User: How does this antibody Fv sit on its target, a bacterial DUF2188 domain-containing protein?

Target: MKRADLDTVLTHDGREWVVRADGIEARGADWGELDESLRRALAGSGRYAPGSRVRVFMGFDFETLPRWLRQYHYHYFNRWVEIRV

Starting design: VH: DVQLQESGPSLVKPSQTLSLTCSVTGDSVEKGMWSWIRKFPGNRLEYMGFVLTEWFKYYNPSLKSRISITRDTSKNQYYLDLNSVTTEDTATYYCANLHDAYWGQGTLVTVSA VL: DIVLTQSPATLSVTPGNSVSLSCRASQSVFEYLHWYQQKSHESPRLLIKYASTLHSGIPSRFSGSGSGTDFTLSINSVETEDFGMYFCQQDLGLHATFGGGTKLEIK

Modelled complex:
Amino acid sequence: MKRADLDTVLTHDGREWVVRADGIEARGADWGELDESLRRALAGSGRYAPGSRVRVFMGFDFETLPRWLRQYHYHYFNRWVEIRV
Amino acid sequence: DVQLQESGPSLVKPSQTLSLTCSVTGDSVEKGMWSWIRKFPGNRLEYMGFVLTEWFKYYNPSLKSRISITRDTSKNQYYLDLNSVTTEDTATYYCANLHDAYWGQGTLVTVSA
Amino acid sequence: DIVLTQSPATLSVTPGNSVSLSCRASQSVFEYLHWYQQKSHESPRLLIKYASTLHSGIPSRFSGSGSGTDFTLSINSVETEDFGMYFCQQDLGLHATFGGGTKLEIK
């Protein structure tokens, strides 16, 4: 199994997608905005060299989905994203 | 038996909006990932996106500024709207639920002046 | 996007012989790769899900193997109804992609 450089939790609050990890939060109305928000958060954190590529795993929090969706493979909703800081 | 049936125009002019309906029988559109997929001349398949809820939708990034997928649970239908079409949007359009392996029979849409 | 490259583009076979079709992913999709058959003027038909699980109603002469980036669809003793297009499809995450297809034709 591929290992991420950063493991995060992905949720949706009814208006925006939200990604959280320890000390980092990003938001967006769609996944493109979310990923750009995450790039800015990573760049601003000081934890990654400029230009580095960060492989991010976004594990979906099923608490924000109807429970009937839990019968599907959870990885179908998870995201693997490469962010260039 | 679950059946999906596409309906809509077979000819659309460039710059117009392509609008298609998928009518679903035998299952409810309220539960499921209801998708649109298209096949171009030359047999290339492209996944366009899905609707799950009004706030949980996915659109192929190559189409996101032009595409809308919506549903009407009272009619048990879901819809594709693709804005600003060009001749490159000529394709056979399928409604589908990939997880449950349901496909419509497909409808050819030609974009031509 | 995760690119799926299918080979060969065309495969000619005499009925009764066995064939293998290849699908390679540009990055690991684990086991989340599926195989479809599409005959002229028909909708795609699911054959194999999750790399190796035969879909209900599909003849046992079809089988799938592989994981990660390299996948194979095998057809033992090809029958005349098997000729047509074959596509692989991945759905790691929400963005599904399809391979370019392999045409299986009579030799």

Expert: The structures, and every verdict on binding, are computed rather than measured. Numbering runs sequentially along each chain, and binder residues carry VH or VL.

The site is largely aromatic. VH Lys31 and Leu52 rest on the target's helical Trp68, while VH Trp55 meets target His12 and Leu65, and VH Phe56 meets Trp17, Phe60 and Phe77. VH Met33 and His99 and VL Tyr32, Asp91 and Leu94 line the target's stretch from Tyr72 to Phe77.

User: Which direction does binding move with VH tyrosine 58 to phenylalanine?

Expert: It is predicted to stay about flat. Neither ring touches the target steadily, so the hydroxyl seems dispensable here. The start remains the baseline.

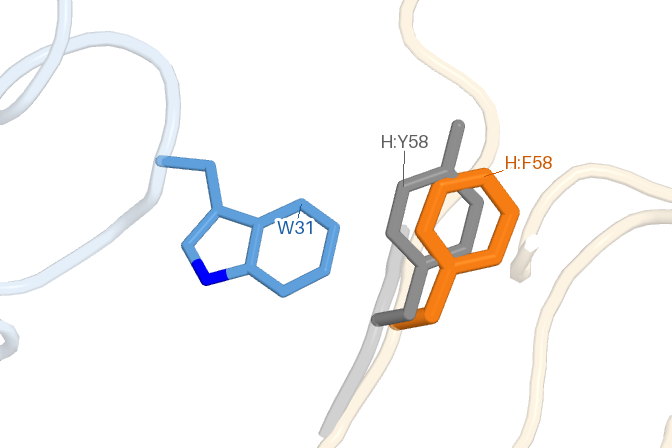
VH tyrosine 58 to phenylalanine near target Trp31, with the old side chain gray, the new orange and the target blue. Only one of the repeated predictions is pictured each time, with dashes for its possible hydrogen bonds; some don't hold up in repeat predictions, and the text doesn't count them.

User: Would I regret ordering VL leucine 92 to glycine?

Expert: Probably; predicted binding worsens. The leucine only grazes target His75, which hardly explains the loss, and the mutant has no reliable pose. The swap is dropped.

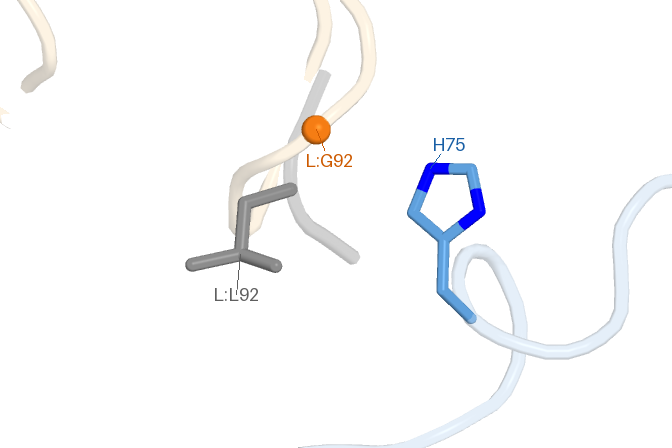
VL leucine 92 to glycine beside target His75.

User: Label VH methionine 33 to tryptophan with VL glycine 93 to asparagine: gain, loss or neutral?

Expert: A predicted gain, and the new baseline. Methionine reaches only target Phe77, whereas tryptophan's broad ring also covers Tyr72 and Tyr76, and VH His99 picks up Tyr76. VL Asn93 loses the glycine's faint contacts. Aromatic packing is a plausible cause, though neither swap is isolated.

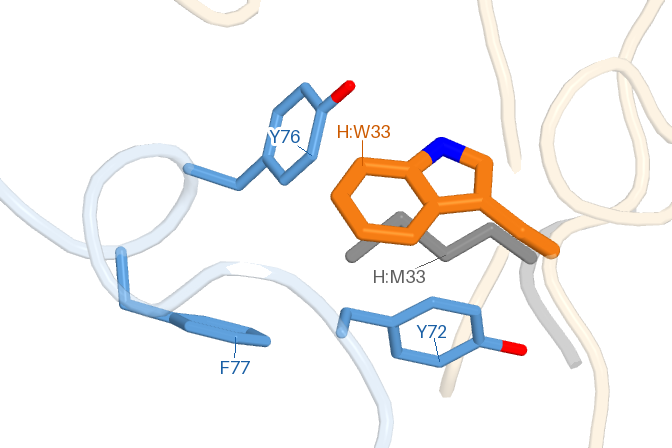
VH methionine 33 to tryptophan among target Tyr72, Tyr76 and Phe77.

User: Is VH lysine 31 to glutamate with VH tryptophan 33 to methionine a downgrade?

Expert: Yes, a predicted downgrade, with no dependable pose. It removes the broad ring and reverses the charge beside target Trp68. Either could hurt, and neither is kept.

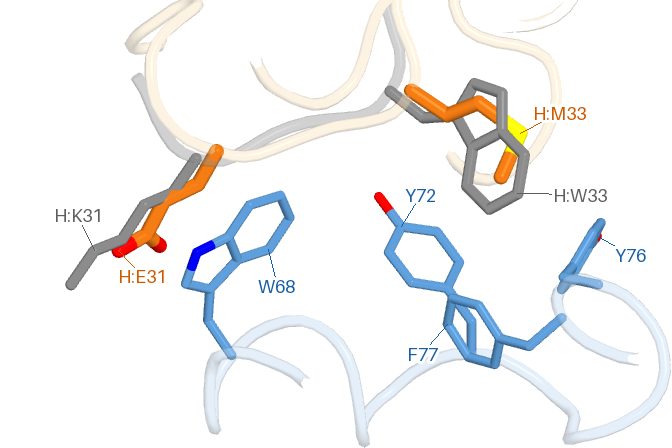
Both VH swaps, at 31 and 33, near target Trp68, Tyr72, Tyr76 and Phe77.

User: Where does binding go with VH lysine 31 to phenylalanine and VL tyrosine 32 to glutamine?

Expert: Sharply downward in the prediction, leaving the pose uncertain. The flexible lysine on target Trp68 and the ring on His75 go together, so the blame can't be divided.

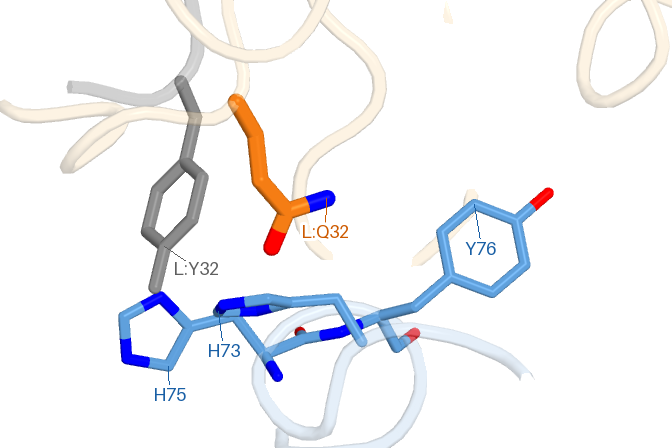
VL tyrosine 32 to glutamine near target His73, His75 and Tyr76.

User: Would I regret VL leucine 92 to glycine on the current baseline?

Expert: No, predicted binding improves, making this the baseline. Where leucine grazes target His75, glycine hydrogen-bonds to it through the backbone. VL Tyr32 gains a hydrogen bond to target His73, and VH Trp55 reaches Leu69. Glycine may let the loop settle closer, but given its earlier loss, apparently only with VH Trp33, VL Asn93 or both present.

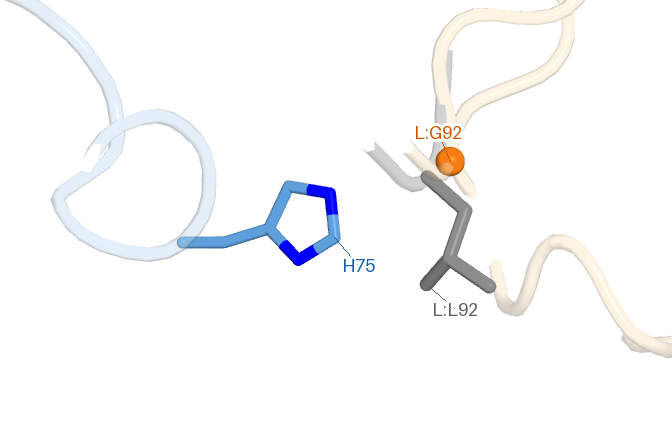
VL leucine 92 to glycine beside target His75.

User: Gain, loss or neutral for VH phenylalanine 56 to tyrosine?

Expert: Neutral, as computed, so it isn't adopted. The ring still lies against target Trp17, Trp31 and Phe77, and the hydroxyl bonds to Tyr76's backbone. That bond may merely repay the cost of shedding water.

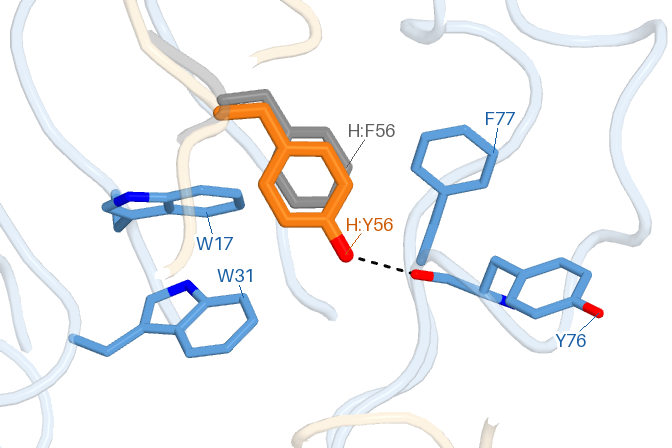
VH phenylalanine 56 to tyrosine among target Trp17, Trp31, Tyr76 and Phe77.

User: Is it a downgrade to combine that tyrosine swap with VH threonine 53 to valine, VL glutamate 31 to serine and VL histidine 95 to leucine?

Expert: No, a predicted upgrade, and all four enter the baseline. Threonine only brushes target Trp68, while nonpolar valine sits against it. VH Tyr56 repeats its hydrogen bond, and VH Trp55 trades target Pro66 for Leu65. Neither VL position touches steadily, before or after. Tyrosine alone is neutral, so the others probably matter, but none can be singled out.

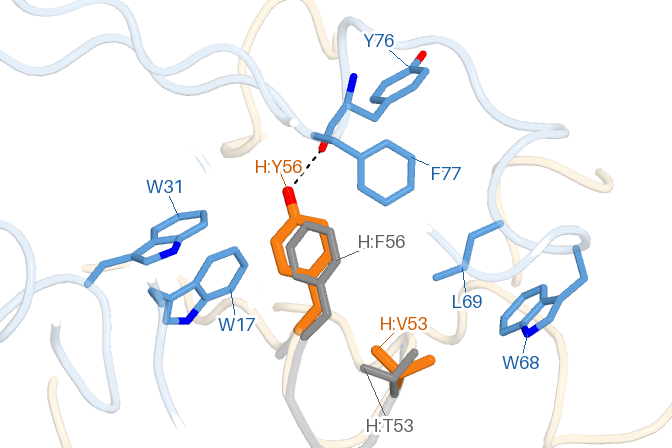
The swaps to VH Val53 and Tyr56 near target Trp17, Trp31, Trp68 and Phe77.

User: Which way does binding move with VH histidine 99 to methionine, plus VL tyrosine 32 to asparagine, tyrosine 50 to glutamate and leucine 94 to isoleucine?

Expert: Steeply down, by prediction, with no trustworthy pose. The mutant strips rings from target Tyr72, His73, His75 and Tyr76, and reshapes the side chain against Trp31. Lost aromatic packing is a likely cause.

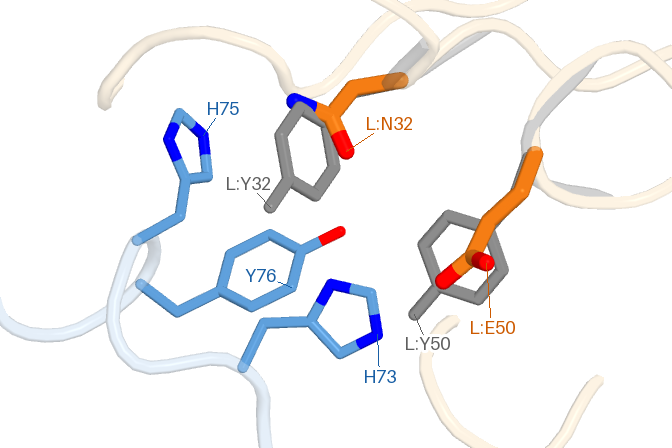
The swaps to VL Asn32 and Glu50, overlaid on the baseline pose near target His73, His75 and Tyr76.

User: Would I regret VH glycine 32 to phenylalanine, leucine 52 to glycine and tyrosine 56 to aspartate, with VL glutamine 27 to isoleucine?

Expert: Very likely; predicted binding is much worse and the pose unresolved. VH Leu52's packing on target Trp68, Leu69 and Phe77 is removed, a charge replaces VH Tyr56's ring, and bulk arrives near Tyr72. VL Gln27 has no steady contact to lose.

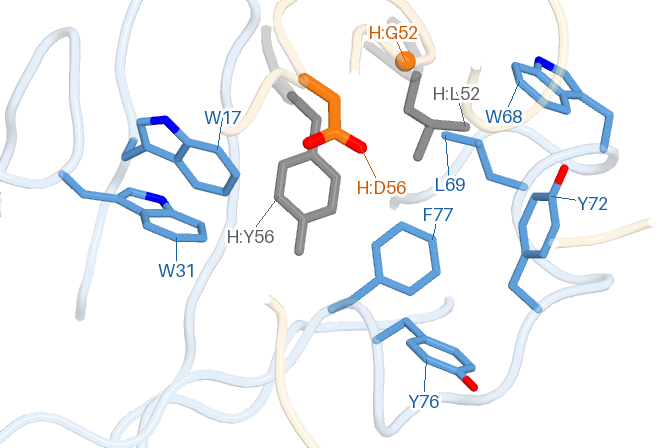
The swaps to VH Gly52 and Asp56, overlaid on the baseline pose near target Trp17, Trp68 and Phe77.

User: How would you label VH tyrosine 58 to aspartate?

Expert: A large predicted loss. The tyrosine now rests on target Trp31. Aspartate still touches it, but VH Trp55 loses target Leu65. With phenylalanine tolerated earlier, this position seems to prefer a ring to a small charged group.

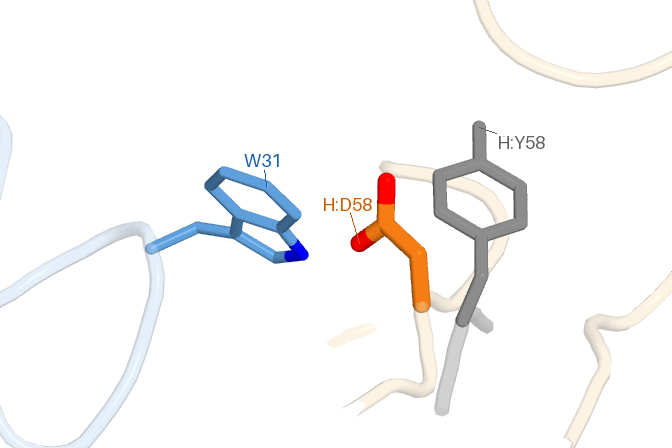
VH tyrosine 58 to aspartate beside target Trp31.

User: Is VH glycine 32 to leucine and tryptophan 55 to asparagine, with VL tyrosine 50 to glutamine and aspartate 91 to tryptophan, a downgrade?

Expert: Yes, a severe one in the prediction, without a credible pose. Among other changes, it removes the ring spanning target His12, Trp17, Phe60 and Leu65, another on His73, and the aspartate that hydrogen-bonds to Tyr76. No single culprit emerges.

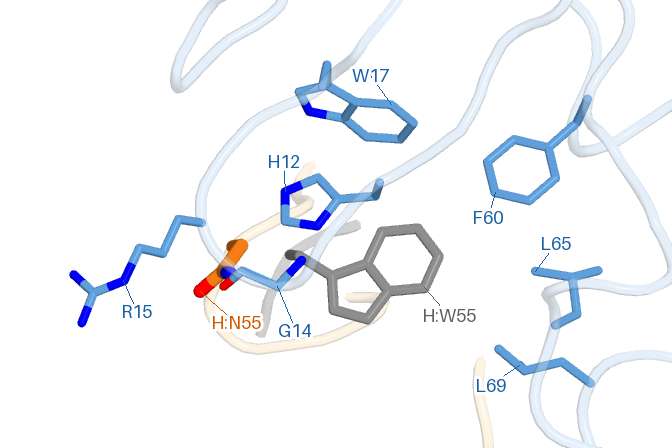
VH tryptophan 55 to asparagine, overlaid on the baseline pose near target His12, Trp17, Phe60 and Leu65.

User: Which direction for VH tryptophan 33 to leucine with VH histidine 99 to glutamine?

Expert: Far downward, as modelled, with no settled pose. Both original rings press on target Tyr72 and Tyr76, and the replacements probably can't match those flat faces.

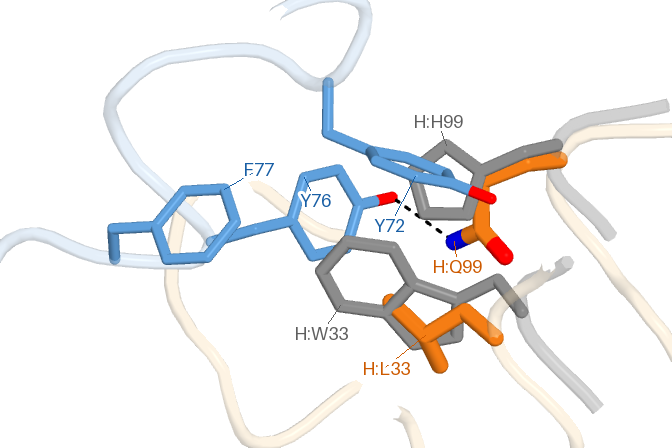
The swaps to VH Leu33 and Gln99 near target Tyr72, Tyr76 and Phe77.

User: Would I regret VH glycine 32 to leucine alone?

Expert: Probably; predicted binding falls sharply and the pose becomes unreliable. Glycine just skims target Trp68 and Tyr72, so leucine may crowd them or strain the loop. This might also account for the earlier mutants that enlarge this position.

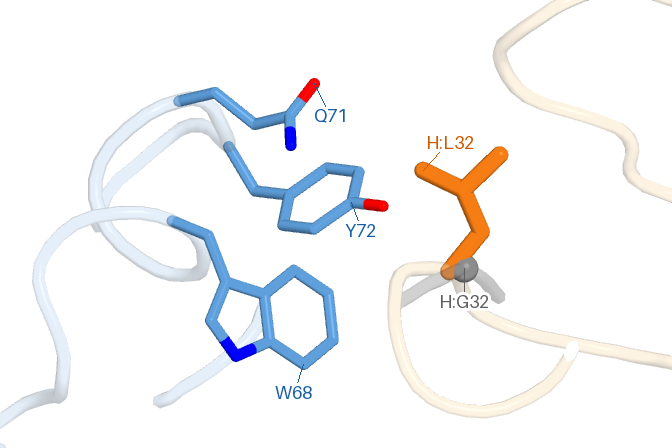
VH glycine 32 to leucine, overlaid on the baseline pose near target Trp68, Gln71 and Tyr72.

User: Label VH glutamate 30 to aspartate, leucine 52 to arginine and tyrosine 56 to phenylalanine, with VL glycine 92 to phenylalanine.

Expert: A heavy predicted loss, with no clear pose. Arginine brings charge to the nonpolar patch at target Leu69 and Phe77, and VL Phe92 may disturb the bond to His75. The others look milder: VH Glu30 hardly touches target Trp68, and VH Phe56 matches tyrosine in an earlier baseline.

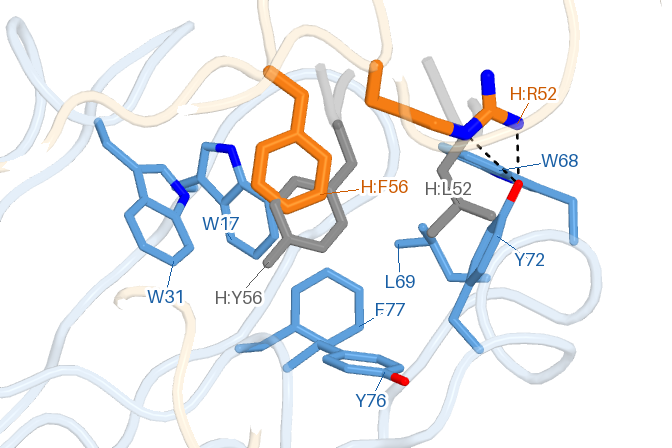
The swaps to VH Arg52 and Phe56 near target Trp17, Trp68, Leu69 and Phe77.

User: Should VH tryptophan 55 to phenylalanine with VL tyrosine 32 to histidine count as a downgrade?

Expert: Yes, a large predicted one, and the pose is doubtful. Both rings shrink, perhaps covering less of target Trp17 and Phe60 on one side, and His73, His75 and Tyr76 on the other.

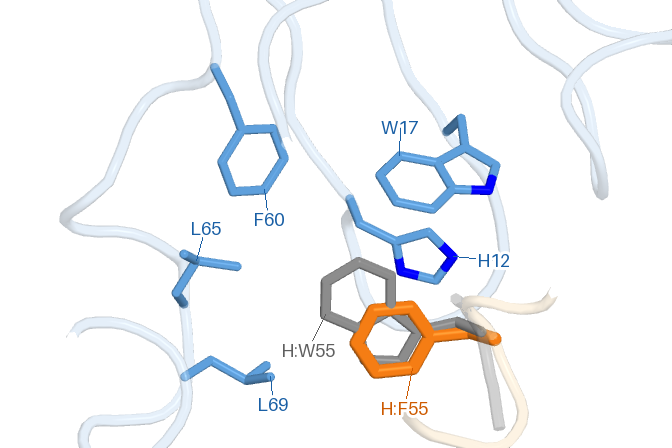
VH tryptophan 55 to phenylalanine near target His12, Trp17, Phe60 and Leu65.

User: Where does binding move with VL tyrosine 32 to phenylalanine?

Expert: Essentially nowhere, by prediction, so the baseline stays. The hydrogen bond to target His73 disappears, but the ring keeps its packing, and VH Leu52 gains target Tyr72. The ring seems to matter more than the hydroxyl.

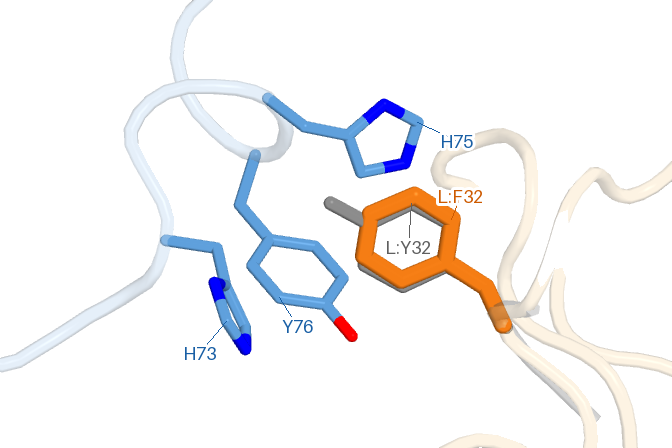
VL tyrosine 32 to phenylalanine beside target His73, His75 and Tyr76.

User: Which design comes out best, and what does this target want?

Expert: The best design is: VH: DVQLQESGPSLVKPSQTLSLTCSVTGDSVEKGWWSWIRKFPGNRLEYMGFVLVEWYKYYNPSLKSRISITRDTSKNQYYLDLNSVTTEDTATYYCANLHDAYWGQGTLVTVSA VL: DIVLTQSPATLSVTPGNSVSLSCRASQSVFSYLHWYQQKSHESPRLLIKYASTLHSGIPSRFSGSGSGTDFTLSINSVETEDFGMYFCQQDGNLLATFGGGTKLEIK

It carries VH Trp33, Val53 and Tyr56 with VL Ser31, Gly92, Asn93 and Leu95. It is predicted to bind far better than the start, with moderate confidence in the interface.

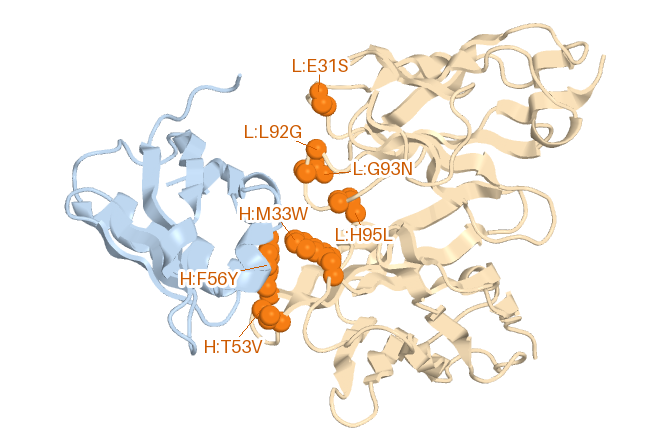
The final complex, target pale blue and binder pale orange, with side chains that differ from the start as orange spheres.

The predictions favor rings against this aromatic surface: VH Trp33 and His99 on target Tyr72 and Tyr76, VH Trp55 on Trp17 and Phe60, and tyrosine or phenylalanine at VH 56 and VL 32. Nonpolar VH Leu52 and Val53 cover target Trp68, while VL Asp91 and, in this background, Gly92 supply hydrogen bonds around His75 and Tyr76.

Single swaps argue against bulk at VH 32 and aspartate in place of VH Tyr58. Less directly, combined swaps argue against shrinking the contact rings or putting charge at VH 52 and 56.